Sequence changes in a minibinder against flagellar FliJ

The target is the flagellar FliJ protein from Thermotogaceae.

Target sequence: MFKFRLERVLQLRISEENQLKLELASVRARMRILQEEINSAQQMLYKMSQEVLQDPSRGLSGNEIHQWRSYVEATENYIRKKLQDLKNLKSEEDRLKEKYLEMRKDRKILENLKAKQFKRYAFEQDRLNRLYMDEIALRKYARR

Starting binder: FFPFFFALAKNNSGGNPGYKELLKMMIRIQIRVMKRIKKYFEEIGIDDDNDEPLAELEAALAELEDDDDD

Folding the sequences together gives this model.
Amino acid sequence: MFKFRLERVLQLRISEENQLKLELASVRARMRILQEEINSAQQMLYKMSQEVLQDPSRGLSGNEIHQWRSYVEATENYIRKKLQDLKNLKSEEDRLKEKYLEMRKDRKILENLKAKQFKRYAFEQDRLNRLYMDEIALRKYARR
Amino acid sequence: FFPFFFALAKNNSGGNPGYKELLKMMIRIQIRVMKRIKKYFEEIGIDDDNDEPLAELEAALAELEDDDDD
């Protein structure tokens, strides 16, 4: 039967590639969560602004304006922090993507080697089978 | 999507000056936040679907500022 000498190395590479895929998926999921958090905070500012402006005759006291400005500032700081976190995760995604592509390349080299060795093995098995059949035929026709 | 701010800008043309200034402030804050988000998303290659809403807010602010010029 065909045996590929580097089969254990190939399986290790496959496992490593799959682990990098999982890490990439995790980073991407965290990035999507951050995007949702940023969008939600932006929509909250919009909704709060609508509630403040619902009655045009309503005046805001100096204390109410101060409280509102404090809330806006805190929310803008929150968004800024989340945007930096997203940028940091993008850098991690890029690093993992590069490692994944390198591991995938390594795996493909081994798979191509395995395919080439199997083709050679199959060709040799066919050759040996033809020689065996020729010998059987010669034994059956005993003559000079 | 920000039809509320645009509708308020139209309804308050020539209205209460204090309310108009508060409305301008709120629109400017929203524009500032959206532009910061857009800048970061562009830096990291993420699409931002806020181009139309941002243009609407900028138009509403411009209409309110035109009324100030008489």

Nothing here is tested in the laboratory: all structures and effects on binding are computed predictions.

Round 1 combines R32V, E43R, I46P and N50Q and ranks far lower than the starting design, with no reliable pose. The changes remove the salt bridges from binder Arg32 to target Glu76 and from binder Glu43 to target Lys87, and replace Ile46, which rests against target Gln35 and Leu86. Lost charge pairing may contribute, but no change is isolated.

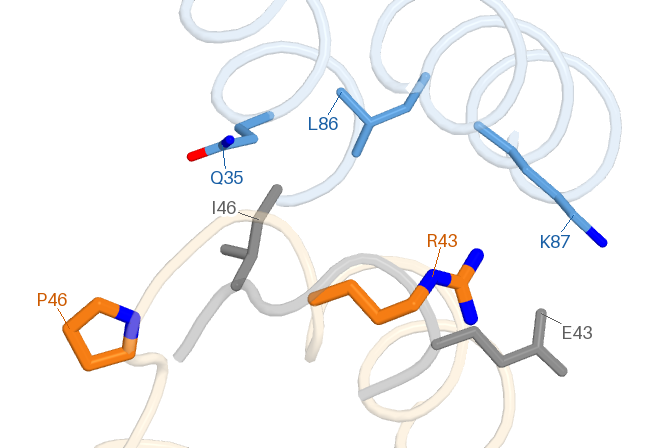
I46P and E43R overlaid on the earlier pose near target Gln35, Leu86 and Lys87, with old side chains gray, new ones orange and target residues blue. Throughout, dashed lines are the polar contacts of just the one model drawn; the discussion ignores those that don't recur across predictions.

Round 2, with F1I, F5K, I37V and F41M, scores below the starting design. The pose shifts, and although binder Ile1 finds target Tyr78, Lys5 keeps none of phenylalanine's contacts with target Tyr46, Ser49 and Leu53. The shorter Val37 loses target Ile79, and Met41 trades target Leu83 for Ile38. Reduced hydrophobic coverage is a plausible cause.

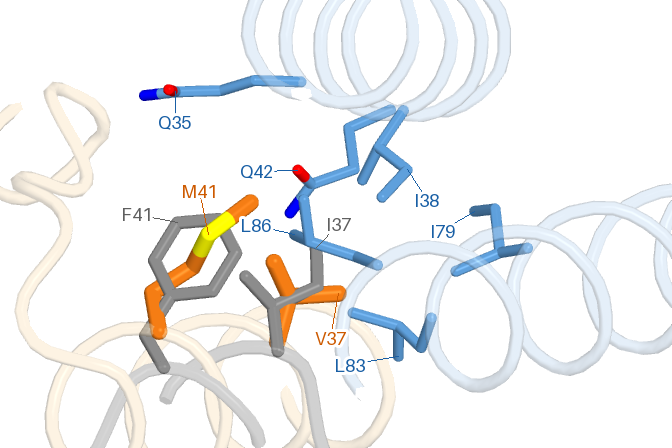
I37V and F41M with target Ile38, Gln42, Ile79, Leu83 and Leu86.

In round 3, P3A, M25I, M26A and I29Y together rank lower. Binder Met26 spans target Ser49, Val52, Leu53 and Trp68, whereas alanine retains only Trp68. In a different pose, binder residues 25 and 29 both leave that tryptophan, suggesting weaker nonpolar packing around it.

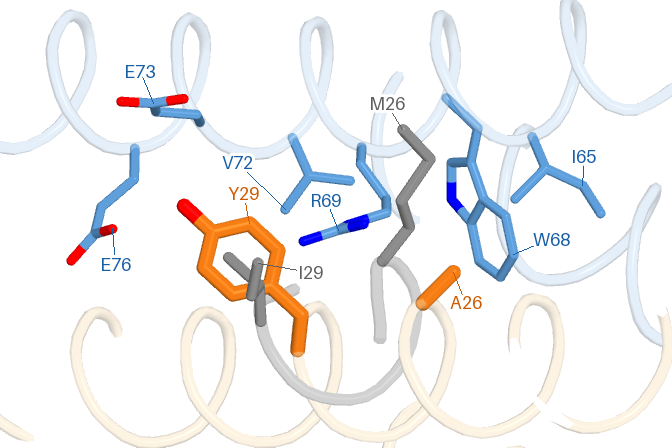
I29Y and M26A near target Trp68, Val72 and Glu73, with the old binder overlaid on the new pose.

Round 4 introduces F5N, M26V, R36F and F41I, and the variant scores below the starting design. Binder Phe36 removes a like-charge pairing with target Arg80 and lies against it instead. However, Asn5 only grazes target Tyr46, Val26 loses target Val52, and Ile41 loses target Leu86. These losses may outweigh any electrostatic relief.

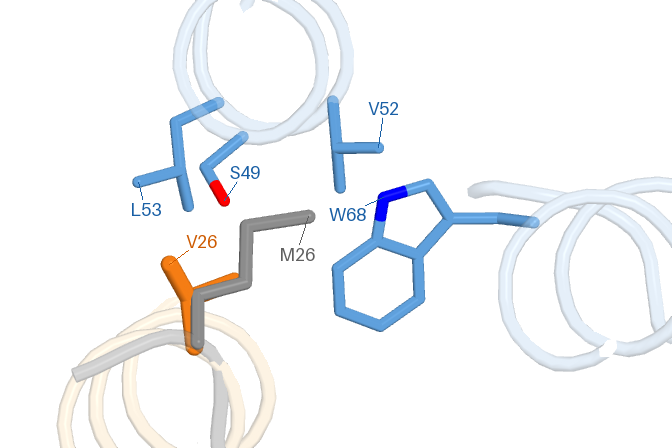
M26V with target Ser49, Val52, Leu53 and Trp68.

F2A, M25R, Q30L and F41Y, in round 5, rank far lower and yield no dependable complex. Binder Phe2 and Gln30 originally touch target Tyr46, and Met25 touches target Trp68. Tyr41 adds a hydroxyl where phenylalanine meets target Leu83 and Leu86, which could be costly to bury, though the effects cannot be separated.

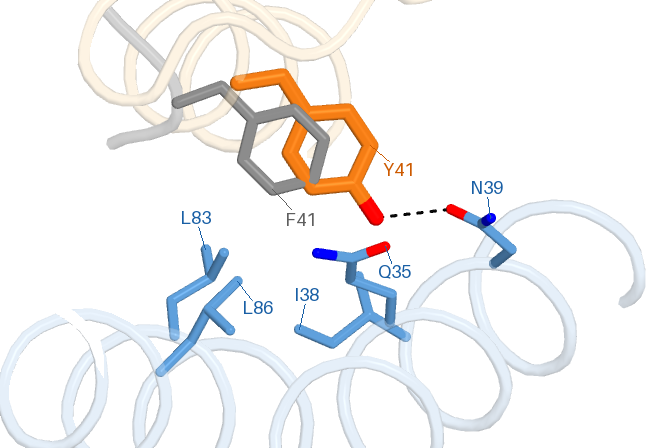
F41Y near target Ile38, Leu83 and Leu86.

Round 6 tests M34Q alone, which scores far below the starting design. The binder can no longer be placed with confidence. Met34 only brushes target Gln42, so its contacts do not explain the result.

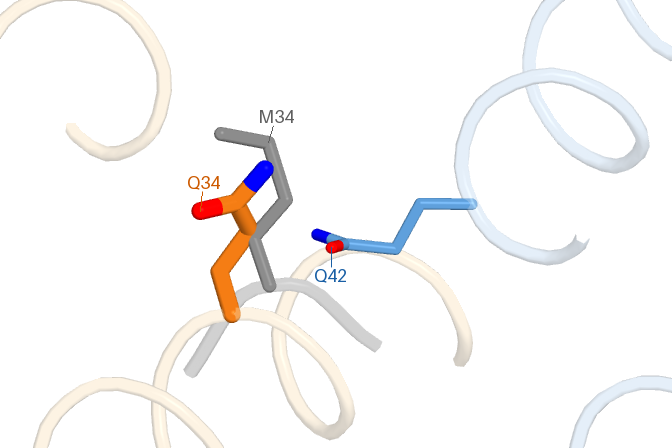
M34Q beside target Gln42.

The lone change in round 7, L22I, ranks much lower. Binder Leu22 nestles against target Leu53 and Leu60, while isoleucine meets target Ile65 in a different pose. Both are hydrophobic and equal in size, so branching next to the backbone probably spoils the fit or the binder's first helix.

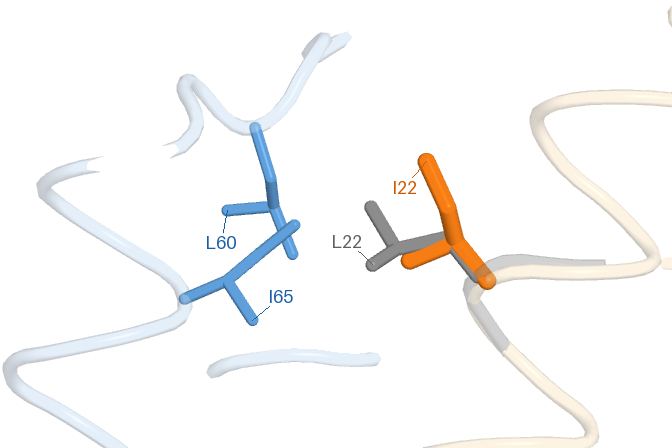
L22I near target Leu60 and Ile65, with the old binder overlaid on the new pose.

With L22V, R32K, F41E and I46M, round 8 scores far below the starting design and leaves the pose uncertain. Valine brings the same branching to binder position 22, and Glu41 puts a charge where phenylalanine covers target Leu83 and Leu86. Either could contribute; Lys32 at least keeps the positive charge that pairs with target Glu76.

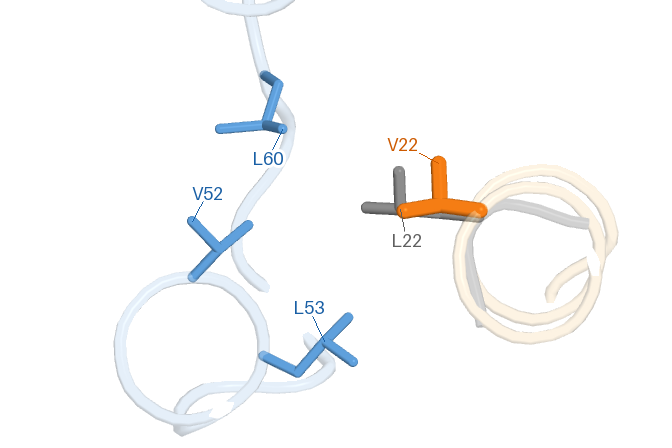
L22V overlaid on the earlier pose near target Val52, Leu53 and Leu60.

Round 9 makes the single change V33Y and ranks far lower. Binder Val33 sits against target Glu76, helix to helix, and with tyrosine no credible pose emerges. The ring is probably too bulky for that space.

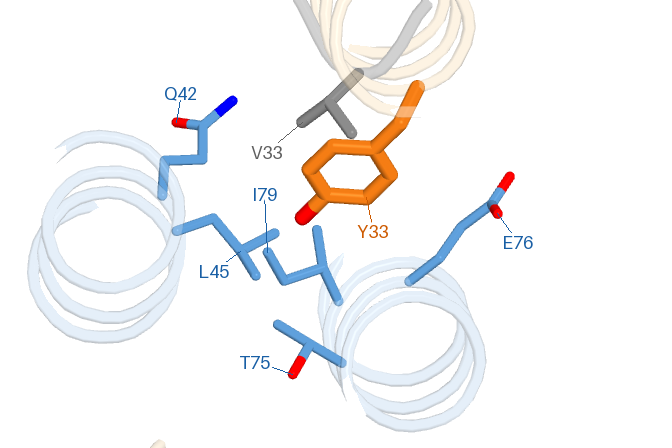
V33Y among target Gln42, Leu45, Glu76 and Ile79.

I44Q, in round 10, scores well below the starting design, with no trustworthy placement. Binder Ile44 contacts target Leu86, Lys87 and Lys90. A leucine and the carbon stems of lysines offer a nonpolar surface, which a polar amide presumably suits poorly.

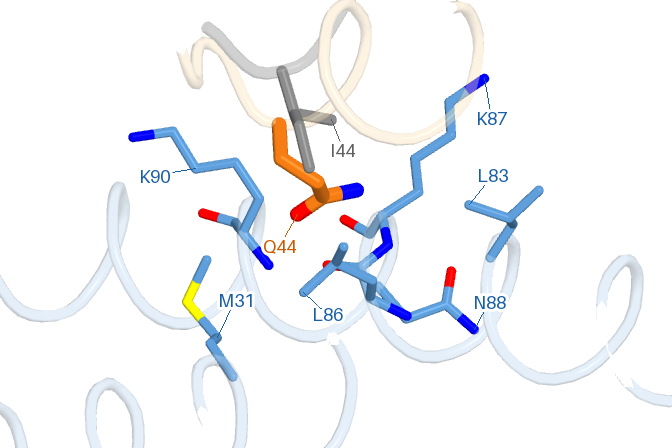
I44Q overlaid on the earlier pose near target Leu86, Lys87 and Lys90.

Round 11 tests Y40T, which scores above the starting design and becomes the current lead. Binder Tyr40 touches target Leu83; threonine keeps that contact and adds Lys87. The smaller side chain may let the helices settle together more comfortably. Contacts explain the gain only partly, since several are lost elsewhere, including binder Phe41 with target Leu83.

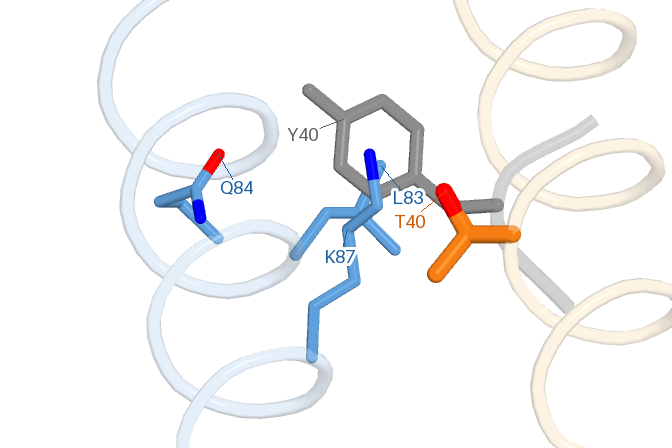
Y40T with target Leu83, Gln84 and Lys87.

Round 12 adds F4Q, G18Y, L22V and F41I to the current lead and ranks far lower. The pose shifts, binder Gln4 loses target Gln50, and Tyr18 finds no stable partner. Binder residue 22 moves from target Trp68, its partner in the lead, to Ile65, while residue 41 exchanges Leu86 for Leu83. The result echoes L22I, although valine is not isolated.

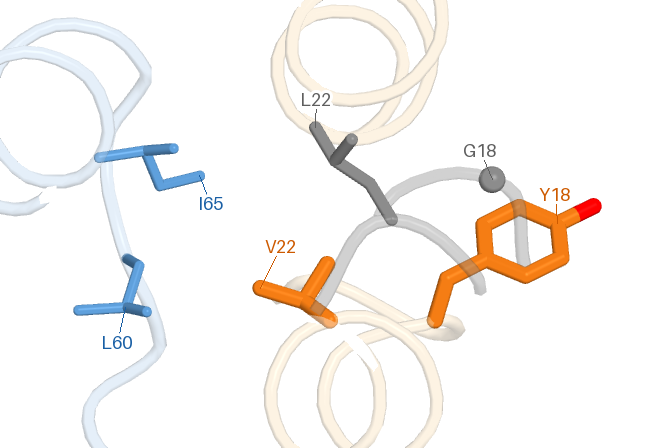
L22V and G18Y near target Leu60 and Ile65, with the old binder overlaid on the new pose.

In round 13, L23M scores about level with the current lead and is not kept. Either side chain at binder position 23 contacts target Leu53, suggesting tolerance for similar hydrophobic residues. The pose shifts, with binder Phe5 leaving target Tyr46 for Met48 and Trp68.

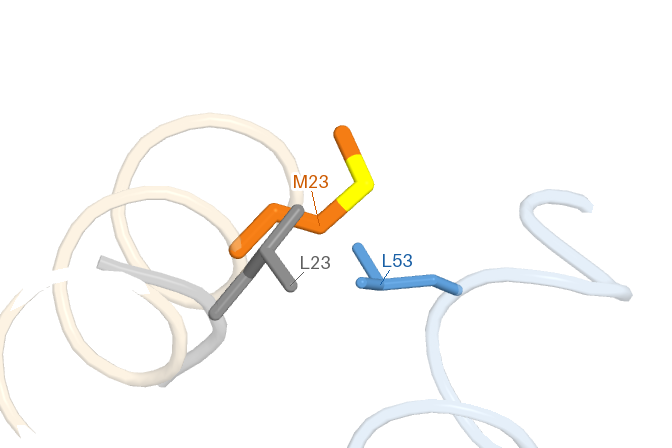
L23M beside target Leu53.

L22T, R32W, I44S and I46L make up round 14, which ranks much lower and gives no convincing complex. Polar residues replace binder Leu22, against target Trp68, and Ile44, against target Leu86 and Lys90, while Trp32 cannot form the salt bridge to target Glu76. Any of these could be responsible.

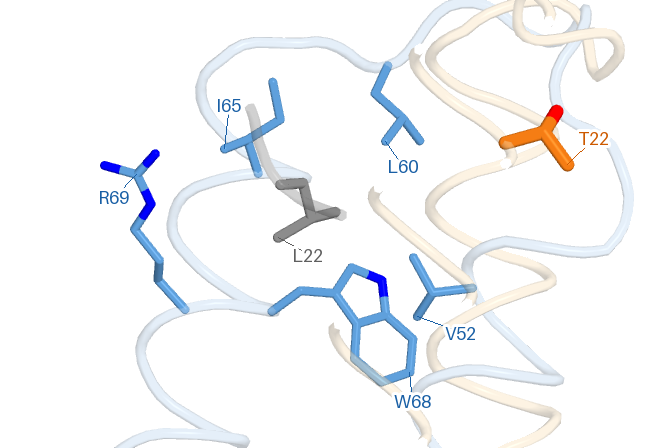
L22T overlaid on the earlier pose near target Leu60, Ile65 and Trp68.

Round 15 combines M25E, M26I, V33I and I46L, ranks higher, and becomes the current lead, still carrying Y40T. In a shifted pose, binder residue 26 leaves target Met48, Ser49, Val52, Leu53 and Val72 for Ile65, Trp68 and Arg69, while binder Phe6 gains target Val52, Leu60 and Trp68. Binder Ile33 retains target Glu76 and Ile79 but not Leu45, and Leu46 keeps target Gln35. Binder Glu25 complements the charge of target Arg69 but makes only marginal contact. Repacking around Trp68 may account for the gain, though no single change can be credited.

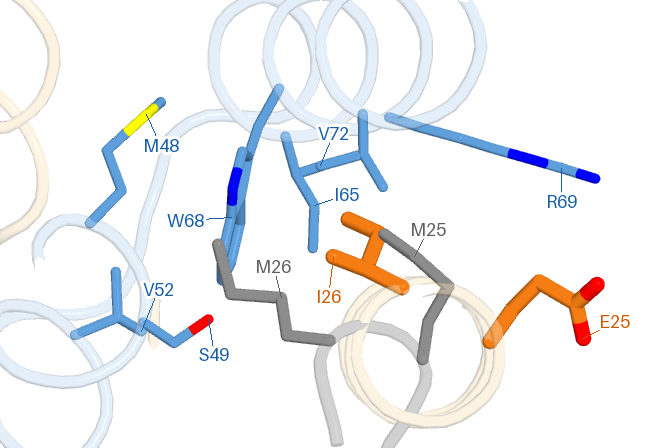
M26I and M25E with target Val52, Ile65, Trp68, Arg69 and Val72.

Round 16, with S13K, Q30N, P53A and E56I, scores below the current lead. The shorter binder Asn30 loses glutamine's hydrogen bond to target Ser49 and its contact with Leu45. Binder Ala53 and Ile56, in the second helix, give up packing and a hydrogen bond with target Tyr46, and Lys13 leaves target Gly59. The pose shifts and binder Phe6 loses its new partners, so the cost is probably shared.

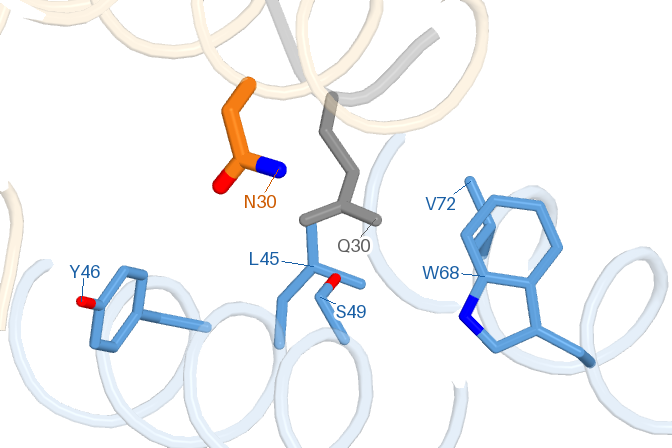
Q30N near target Leu45, Tyr46 and Ser49.

The best design is that of round 15, carrying M25E, M26I, V33I, Y40T and I46L. It ranks far higher than the starting design, and its interface is predicted with confidence.

Final binder: FFPFFFALAKNNSGGNPGYKELLKEIIRIQIRIMKRIKKTFEEIGLDDDNDEPLAELEAALAELEDDDDD

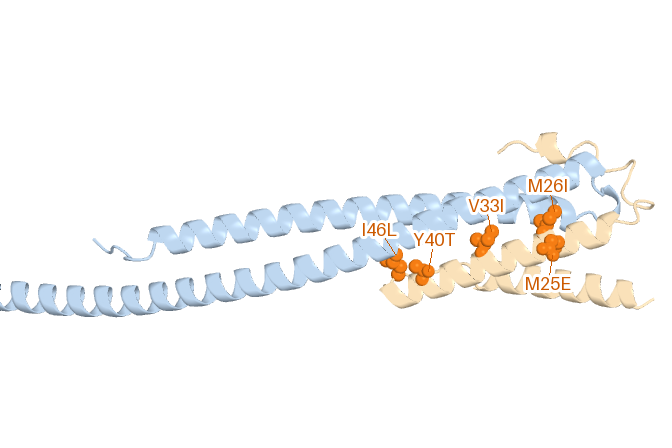
The final complex, with the target pale blue, the binder pale orange and side chains that differ from the start as orange spheres.

The predictions favor a binder helix that lays hydrophobic side chains along FliJ's helices. At one end, binder Phe6, Tyr19, Leu22, Leu23 and Ile26 cover the patch around target Leu60, Ile65 and Trp68, with leucine preferred to isoleucine at 22. In the middle, aliphatic residues at binder positions 33 and 37 meet target Ile79. At the other end, binder Phe41 and Ile44 cover target Leu86, and a compact threonine at 40 sits against Leu83 and Lys87.

The favored design also has salt bridges from binder Arg32 and Glu43 to target Glu76 and Lys87, and hydrogen bonds from binder Gln30 and Glu56 to target Ser49 and Tyr46, though none is tested alone. The clearest changes to avoid, on these predictions, are a residue branched next to the backbone at binder position 22, a bulky ring at 33, and a polar glutamine in place of Met34 or Ile44.